# A minibinder against a bacterial Gfo/Idh/MocA family oxidoreductase

The starting design is a helical, 77-residue minibinder that lays its first and fourth helices against a bacterial Gfo/Idh/MocA family oxidoreductase. All structures and binding effects here are model predictions, and experiments might show otherwise.

Target sequence: MGAHGLRVGVQGPQGRRIRQVHGHGVQGPRGPGGEPAKVGRIPQTVHVGGDMSVRIGFVGVGGIAKSHLMRLSGMEDVELVAFCDIDEERAKWAVSQYGGRAYTDHRRMYDEEEIDAVFICLPPFAHTDQELLAAERGTAIFVEKPVGLSLERAREVASAIKEKGVISSVGYHWRYMGASEGAKEFLKGKDVGFALGYWIGGMPGVWWWRRKEKSGGQVVEQTTHIFDLARYLLGEVAEVRAIARTGLMRDVPNYDVYDVTLVQLAFQSGAVAEIASACITRAGGRVGLEVYGRDWAVKISPDRLEICEPGRTEIREGGGLDEDRVFVQAVRSGDPSGIRSSYEDALRTLELTLAAERSVTEGKPIKLKEG

Starting design: SRARARRLARSIQYLADYAIEEEGGEFEERLREIERRTEAAGRDLAALQRIARDLIEFLRRNFRYYAREQRVLESLL

Predicted starting complex, target first:
Amino acid sequence: MGAHGLRVGVQGPQGRRIRQVHGHGVQGPRGPGGEPAKVGRIPQTVHVGGDMSVRIGFVGVGGIAKSHLMRLSGMEDVELVAFCDIDEERAKWAVSQYGGRAYTDHRRMYDEEEIDAVFICLPPFAHTDQELLAAERGTAIFVEKPVGLSLERAREVASAIKEKGVISSVGYHWRYMGASEGAKEFLKGKDVGFALGYWIGGMPGVWWWRRKEKSGGQVVEQTTHIFDLARYLLGEVAEVRAIARTGLMRDVPNYDVYDVTLVQLAFQSGAVAEIASACITRAGGRVGLEVYGRDWAVKISPDRLEICEPGRTEIREGGGLDEDRVFVQAVRSGDPSGIRSSYEDALRTLELTLAAERSVTEGKPIKLKEG
Amino acid sequence: SRARARRLARSIQYLADYAIEEEGGEFEERLREIERRTEAAGRDLAALQRIARDLIEFLRRNFRYYAREQRVLESLL
């Protein structure tokens, strides 16, 4: 049924101007027409100033885009002005909810709209030139993980973002959880012995996930959050080794990803880790990261931190920041310092997860370069 | 208010639709029932708040990774 070009239908049937004072965003239709095009002007960093609304366009409006729209639509300093999807009905539906204009071609959206930032929410296989073209126009970029399946393309995008001074953020939202903040604070000055990470659960239902050429597999598409968190807390990885199993999902049609993948990491610091991925069960699953040293442990799961010391266990829940709020604030201010996952940083997580896949296929360790 | 009720109803529908797309058929009927209740509630804020709490509980019992979306719903309660 064909890899005949970009499709976002399974992903879901399921993106202003400079103004004086902010203080509110009034949700409603705003026609295009912001600032006229100016020859010879190249912004170093896209920003709107602290008091103005941020004009946002979307590329991809199904799946995870709905989660972002839930959060962005409540922000008074955000104006949702354009929605692009190859499925015209999804784009029109978003317009019916938020106003703005619908597109089926991101190039036309970039040409016809004045947007300060674009949210690119595409399945992994669907990344073509959406980020590159946004970067070339000086548009700030929020893009979902993984940033793609091709290191060559992702490196080209990272270079363009750096050259143009574009503000970028990637959807590694675990970095913003209160649990992750608390863990990072506790780990200051600590010698980490090892970590255990996992994403053990059921297989996602969306059609492209079970196809390796579409999703990159569980390590690249799903467990990538845990690999990314491990980099955030423990530093860079020097070497990766992986083994995998198939044969437990024979009854699943059109399935060619690994059922289970075990990945060992050696960090440049000397710490080591093992991260397990399994898509074979909703029974008894686990998602999280545990970090151990001499007489202490921290255990991170969604919205929960457990800090363990001899005779004492402390539980913390909730807290943290909204990655979209942080990104919008960075665009408004022109200051990206609050962003915890830039495109350049997220590229290193893609390098790591793809190296784990290579280790399985090549049957040997893969050494990672510092950059 | 009417704006708050509208935003809550939309957020419930978005999250239910998103969960249907991610999880597929074994939970689909339960999630579509949430959608039907939301449509029937119209602009009744109290009814919508009860539906939102039910959706939050359902997702927490069955899944581990909708915390961001649940937090949005909770902020509207």
């Amino acid at each position: 049924m064909g890899a005949h070009g970009l499709r976002v239908g399974v992903q879901g049937p399921q993106g202003r101007r400079i103004r004086q004072v902010h203080g509110h965003g009034v949700q409603g239709p705003r026609g295009p027409g912001g600032e006229p095009a100016k020859v010879g002007r190249i912004p170093q960093t896209v920003h709107v100033g602290g008091d103005m609304s941020v004009r946002i366009g979307f590329v991809g409006v199904g799946g995870i885009a709905k989660s972002h729209l839930m959060r962005l639509s409540g922000m008074e300093d955000v104006e949702l002005v354009a929605f692009c999807d190859i499925d015209e009905e999804r784009a029109k539906w978003a317009v019916s909810q938020y106003g703005g204009r619908a597109y089926t071609d991101h190039r036309r959206m970039y040409d016809e709209e004045e947007i300060d930032a674009v949210f690119i929410c595409l399945p992994p296989f669907a990344h073509t030139d959406q980020e590159l073209l946004a970067a070339e126009r000086g548009t700030a970029i929020f893009v979902e993980k993984p940033v793609g399946l091709s290191l060559e393309r992702a490196r080209e995008v990272a270079s363009a973002i750096k050259e143009k001074g574009v503000i970028s953020s990637v959807g590694y939202h675990w970095r913003y959880m209160g649990a992750s903040e608390g863990a990072k604070e506790f780990l200051k000055g600590k010698d980490v012995g090892f970590a255990l990470g996992y994403w053990i659960g059921g297989m996602p239902g969306v059609w492209w996930w079970r196809r390796k050429e579409k999703s990159g597999g569980q390590v690249v598409e799903q467990t990538t959050h845990i690999f990314d968190l491990a980099r955030y807390l423990l530093g860079e990885v020097a070497e990766v080794r992986a083994i995998a199993r198939t044969g437990l999902m024979r009854d699943v049609p059109n399935y060619d990803v690994y059922d289970v993948t075990l990945v060992q990491l050696a960090f440049q610091s000397g710490a080591v880790a093992e991260i397990a991925s399994a898509c074979i069960t909703r029974a008894g699953g686990r998602v999280g990261l545990e970090v151990y040293g001499r007489d202490w442990a921290v255990k991170i799961s969604p919205d929960r931190l457990e800090i363990c010391e001899p005779g004492r266990t402390e539980i913390r829940e909730g807290g943290g920041l909204d990655e979209d709020r942080v990104f919008v604030q960075a665009v408004r201010s022109g200051d990206p310092s609050g962003i915890r996952s830039s495109y350049e940083d997220a590229l290193r997580t893609l390098e790591l997860t793809l190296a784990a896949e290579r280790s399985v296929t090549e049957g040997k360790p893969i050494k990672l370069k510092e950059g | 208010s009417r704006a708050r009720a509208r935003r809550l109803a939309r957020s419930i529908q978005y999250l239910a639709d998103y969960a249907i797309e991610e999880e597929g058929g074994e939970f689909e009927e339960r999630l579509r029932e949430i959608e039907r209740r939301t449509e029937a509630a119209g602009r009744d804020l109290a009814a919508l708040q009860r539906i939102a709490r039910d959706l939050i509980e359902f997702l927490r019992r069955n899944f581990r990774y909708y915390a961001r979306e649940q937090r949005v719903l909770e902020s509207l309660l």

On binder helix 1, Tyr14 and Leu15 lie against target Met70, and Tyr18 covers target Gly63, Ile64 and Ser67. From helix 4, Glu69 and Val72 also meet Met70. Salt bridges join binder Glu23, Arg68 and Arg71 to target Arg282, Glu323 and Asp303, respectively.

Each design is compared with the baseline, the best design so far. Mutations are always in the binder.

## Lysine in place of Glu69

With lysine here, predicted affinity falls sharply. The glutamate hydrogen-bonds to target Ser67 and rests against target Met70. Reversing the charge probably spoils that fit, but the new complex is too uncertain to interpret.

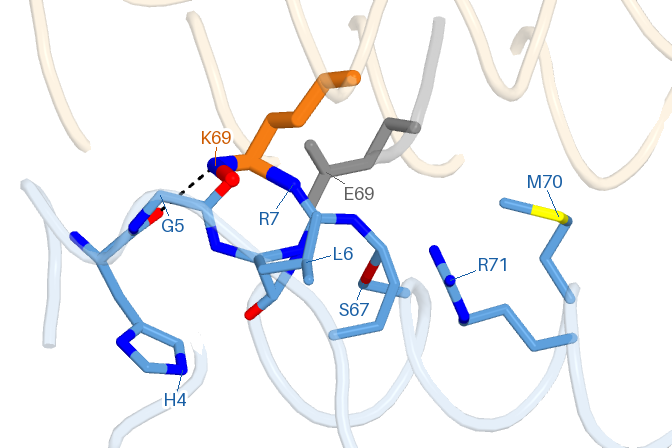
Lysine (orange) in place of Glu69 (gray), with target residues in blue, including Ser67, Met70 and Arg71. Throughout, dashed lines are the polar contacts of just the one model drawn; some don't hold up in repeat predictions, and the text doesn't count them.

## Arginine in place of Glu22

Arginine at this helix 1 position leaves predicted affinity about the same. Both residues hydrogen-bond to target Gly205 backbone to backbone, which may explain why the charge matters little.

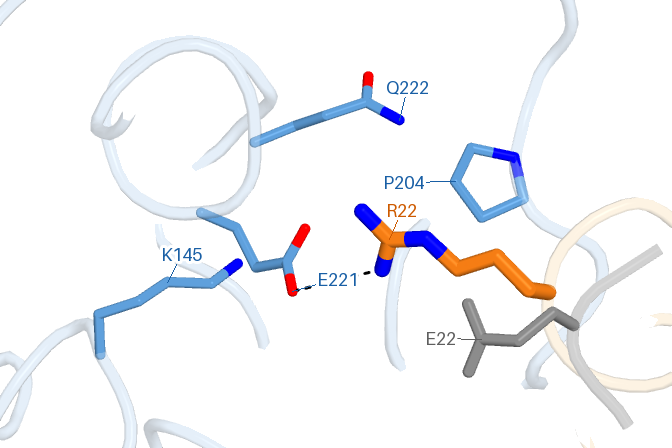
Arginine in place of Glu22, with target Lys145, Pro204, Glu221 and Gln222.

## Arginine in place of Glu26

This loop mutation makes little difference to predicted binding. Glutamate grazes target Arg282, whereas arginine lies against it in a shifted pose. Repulsion between the positive charges may cancel the benefit of closer contact.

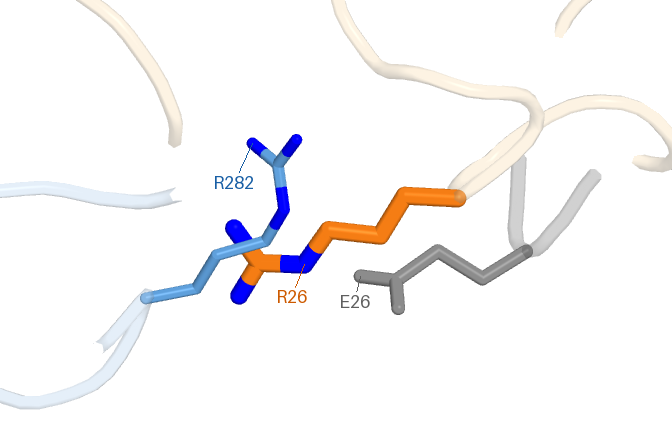
Arginine in place of Glu26, with target Arg282.

## Proline in place of Arg64

Predicted affinity holds steady with proline in this loop. Old and new residues both just brush target Pro302, so losing the long, charged side chain seems to cost little.

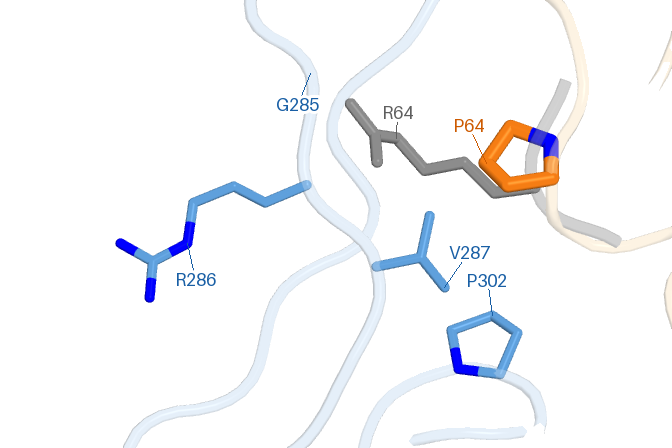
Proline in place of Arg64, with target Gly285, Arg286, Val287 and Pro302.

## Tyrosine in place of Arg68

The tyrosine design is predicted to bind more weakly. Arg68 lies against target His173 and, despite their shared charge, target Arg71, while forming a salt bridge with target Glu323. Neutral tyrosine cannot make that bridge and only skims target Leu321.

The binder also shifts, parting its Tyr14, Leu15 and Ala67 from target Lys66, Met70 and Asp303, respectively. The arginine therefore appears to help position both helices.

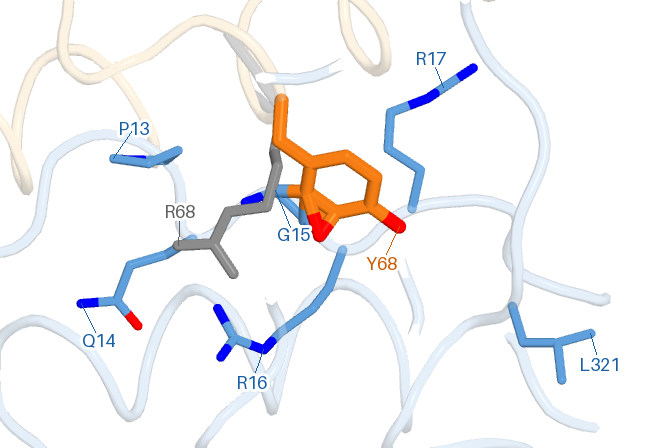
Tyrosine in place of Arg68, with the old binder overlaid on the new pose and target residues including Arg16, Arg17 and Leu321.

## Histidine in place of binder Arg71

Histidine leaves predicted affinity essentially unchanged. The salt bridge to target Asp303 disappears, histidine finds no lasting partner, and a shift in pose breaks the hydrogen bond from binder Tyr14 to target Tyr98. The contacts do not explain why these losses are tolerated.

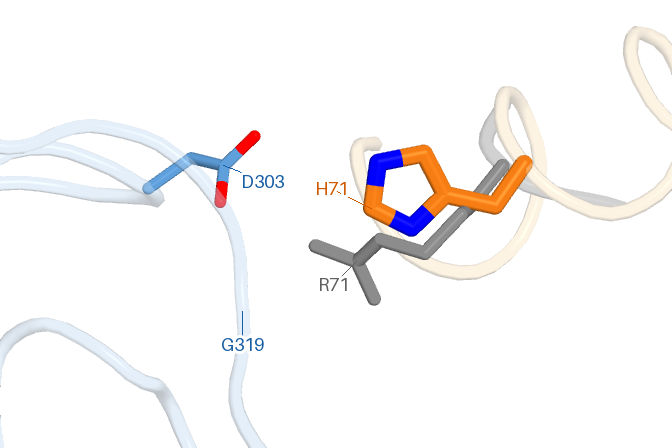
Histidine in place of binder Arg71, with target Asp303 and Gly319.

## Aspartate in place of Arg64

With aspartate, the design is predicted to bind about as tightly as the baseline. It sits more fully against target Pro302 than arginine does, but neither that contact nor the reversed charge seems to count for much.

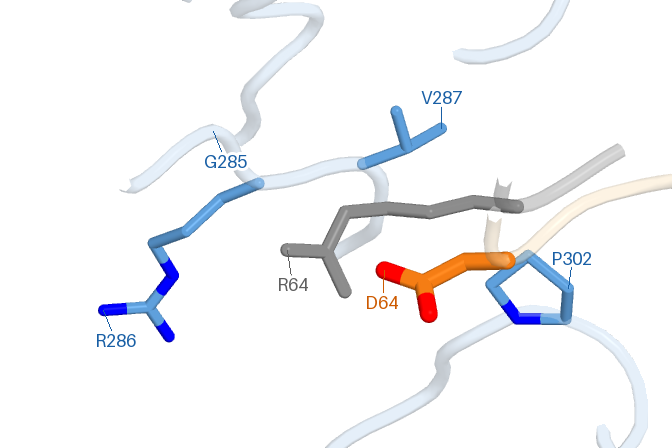
Aspartate in place of Arg64, with target Gly285, Arg286, Val287 and Pro302.

## Tyrosine in place of Glu69

This design is predicted to bind far more weakly. No reliable placement emerges to compare with glutamate's hold on target Ser67 and Met70. Since tyrosine is neutral, an added positive charge cannot be the only way to upset this site.

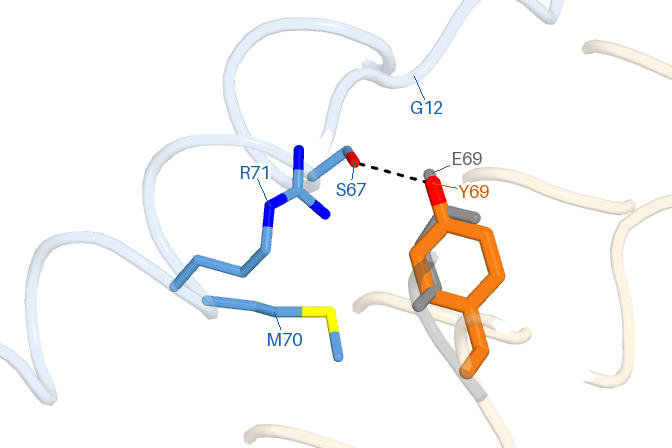
Tyrosine in place of Glu69, with target Gly12, Ser67, Met70 and Arg71.

## Leucine in place of Tyr18

Predicted affinity hardly moves with leucine. The smaller side chain still covers target Gly63 and Ile64 but gives up target Ser67. As the pose adjusts, binder Glu26 meets target Arg282 and binder Leu15 leaves target Met70. The aromatic ring appears dispensable.

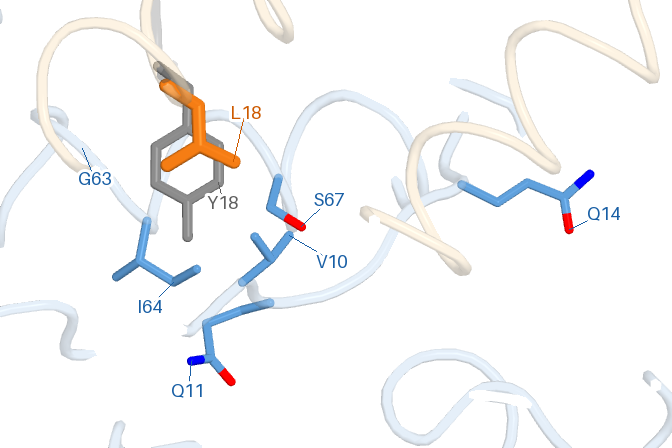
Leucine in place of Tyr18, with target residues including Gly63, Ile64 and Ser67.

## Valine in place of Glu69

Valine brings a steep fall in predicted affinity. Its side chain cannot replace glutamate's hydrogen bond to target Ser67, and the binder's position is again uncertain. Positive, aromatic and small hydrophobic replacements all fare badly, suggesting that losing glutamate is the common cause.

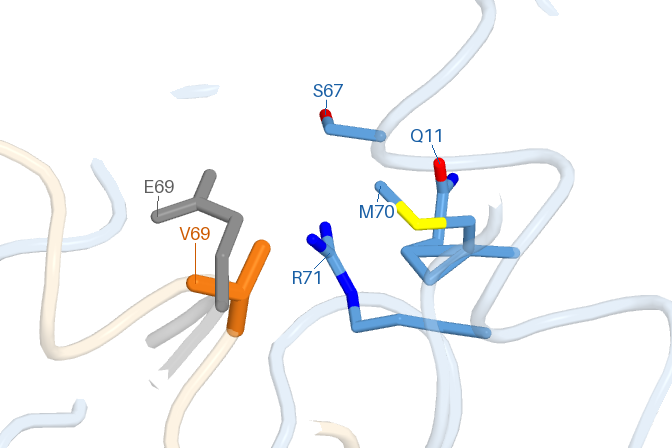
Valine in place of Glu69, with target Gln11, Ser67, Met70 and Arg71.

## Asparagine in place of Ser11

Predicted affinity rises with asparagine on helix 1. Serine scarcely reaches target Met70, while the longer asparagine settles against it. That added contact plausibly outweighs the hydrogen bond between binder Tyr14 and target Tyr98, which is lost as the pose shifts. This design becomes the baseline, and Asn11 carries forward.

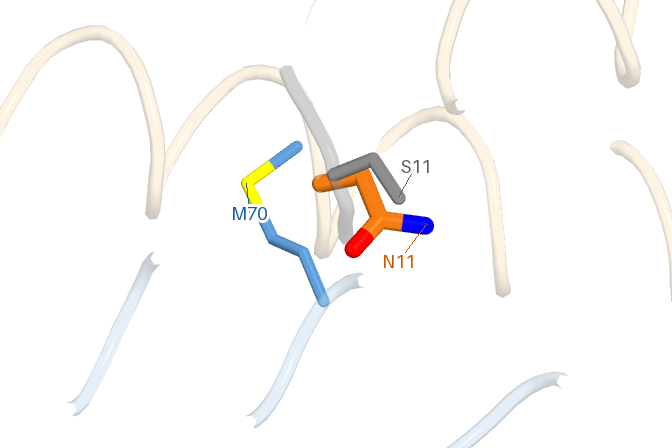
Asparagine in place of Ser11, with target Met70.

## Glutamine in place of Arg64

On the Asn11 baseline, glutamine has no clear effect on predicted affinity. The pose shifts, and arginine's faint contact with target Pro302 broadens to include target Gly285, Arg286 and Val287. All remain glancing, probably too light to contribute.

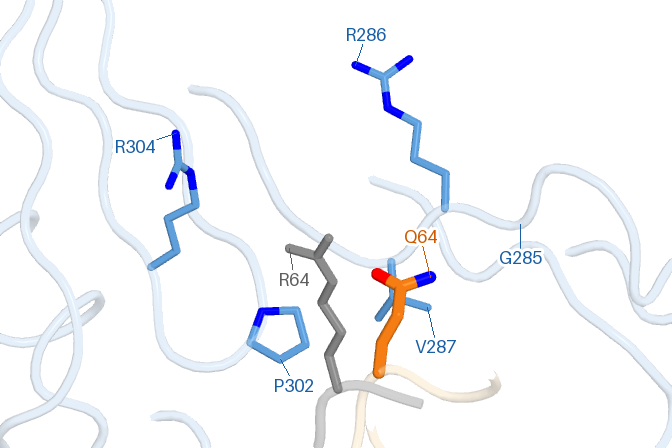
Glutamine in place of Arg64, with target Gly285, Arg286, Val287, Pro302 and Arg304.

## Arginine in place of Glu22, alongside Asn11

Arginine again leaves predicted affinity about level. In this baseline, Glu22 only grazes target Pro204 and Gly205. With arginine, the binder moves and makes backbone hydrogen bonds to target Gly205 and Val206. New hydrogen bonds need not bring a net gain, perhaps because they replace bonds to water.

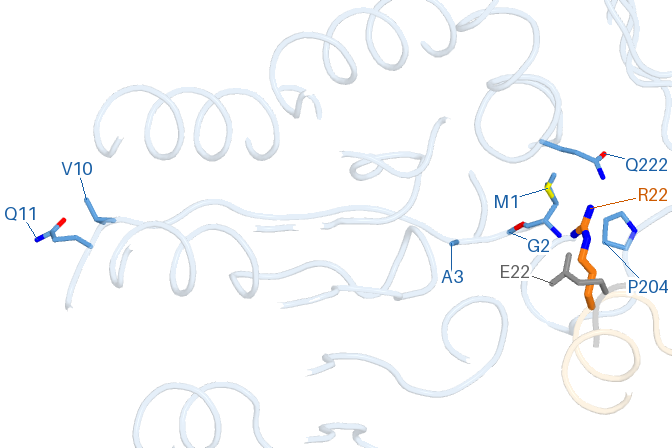
Arginine in place of Glu22, with target residues including Pro204 and Gln222.

## Isoleucine in place of Val72

The isoleucine design is predicted to bind more weakly. Both side chains lie against target Met70 and Arg71, so the contacts alone do not explain the loss. The pose does shift, suggesting that the extra carbon may crowd a snug site.

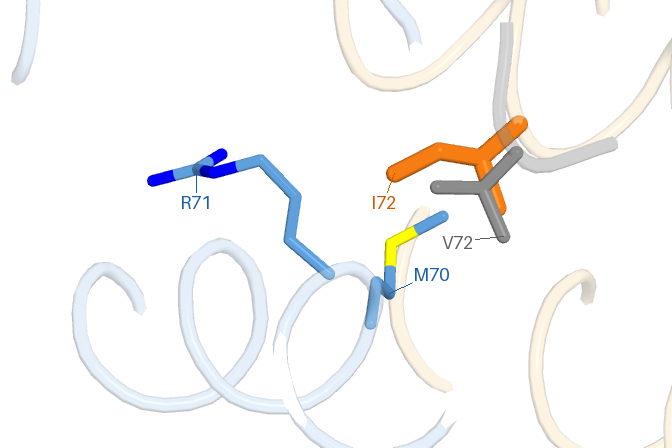
Isoleucine in place of Val72, with target Met70 and Arg71.

## Aspartate in place of Tyr14

With aspartate, the design is predicted to bind far more tightly. Tyrosine spreads across target Lys66, Leu69, Met70, Trp93 and Tyr98. Aspartate keeps contact with Lys66 and Met70 and hydrogen-bonds to Tyr98. The binder resettles, bringing its Leu73 onto target Met70, while its Glu21 loses a salt bridge to target Lys66.

A short, acidic side chain may suit the neighbouring lysine and leave room for both helices to close around the methionine, though size and charge are not tested separately. This design becomes the baseline.

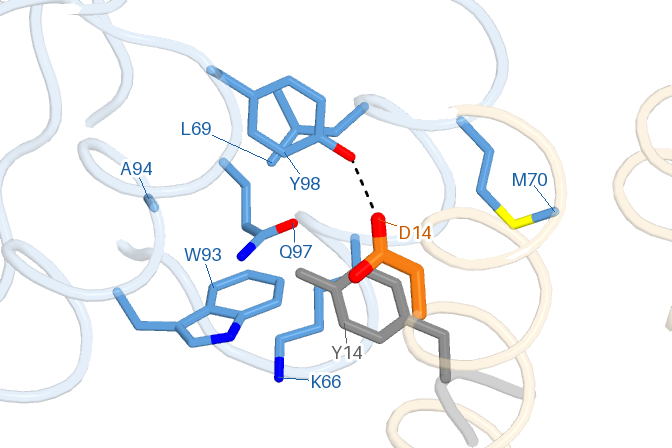
Aspartate in place of Tyr14, with target residues including Lys66, Met70, Trp93 and Tyr98.

## The resulting design

The best design combines asparagine in place of Ser11 with aspartate in place of Tyr14. It is predicted to bind far more tightly than the start, and its interface is modelled with confidence.

Final design: SRARARRLARNIQDLADYAIEEEGGEFEERLREIERRTEAAGRDLAALQRIARDLIEFLRRNFRYYAREQRVLESLL

Binder Asn11, Asp14, Leu15, Glu69, Val72 and Leu73 surround target Met70. Binder Asp17 forms a salt bridge with target Lys66, and binder Glu69 forms one with target Arg71 while keeping its hydrogen bond to target Ser67.

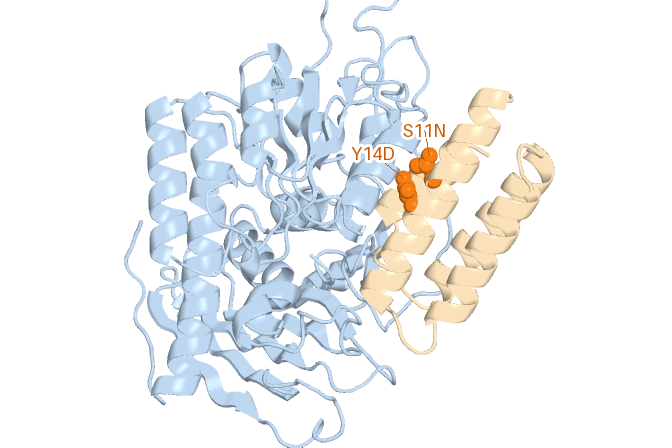
The whole final complex, with the target pale blue, the binder pale orange, and the changed side chains, Asn11 and Asp14, as orange spheres.

## What this target wants from a binder

The predictions favor a binder that encloses target Met70 between helices 1 and 4 and offers partners to the polar residues nearby. On helix 1, that means enough reach at position 11, as asparagine provides, and a short hydrogen-bond acceptor such as aspartate at 14. On helix 4, they favor arginine at 68 to pair with target Glu323, glutamate at 69 for target Ser67 and Arg71, and a compact valine at 72.

They argue most strongly against replacing binder Glu69, and also against tyrosine at 68 or isoleucine at 72. Binder positions 18, 22, 26, 64 and 71 tolerate the mutations tried, but none of those clearly raises predicted affinity.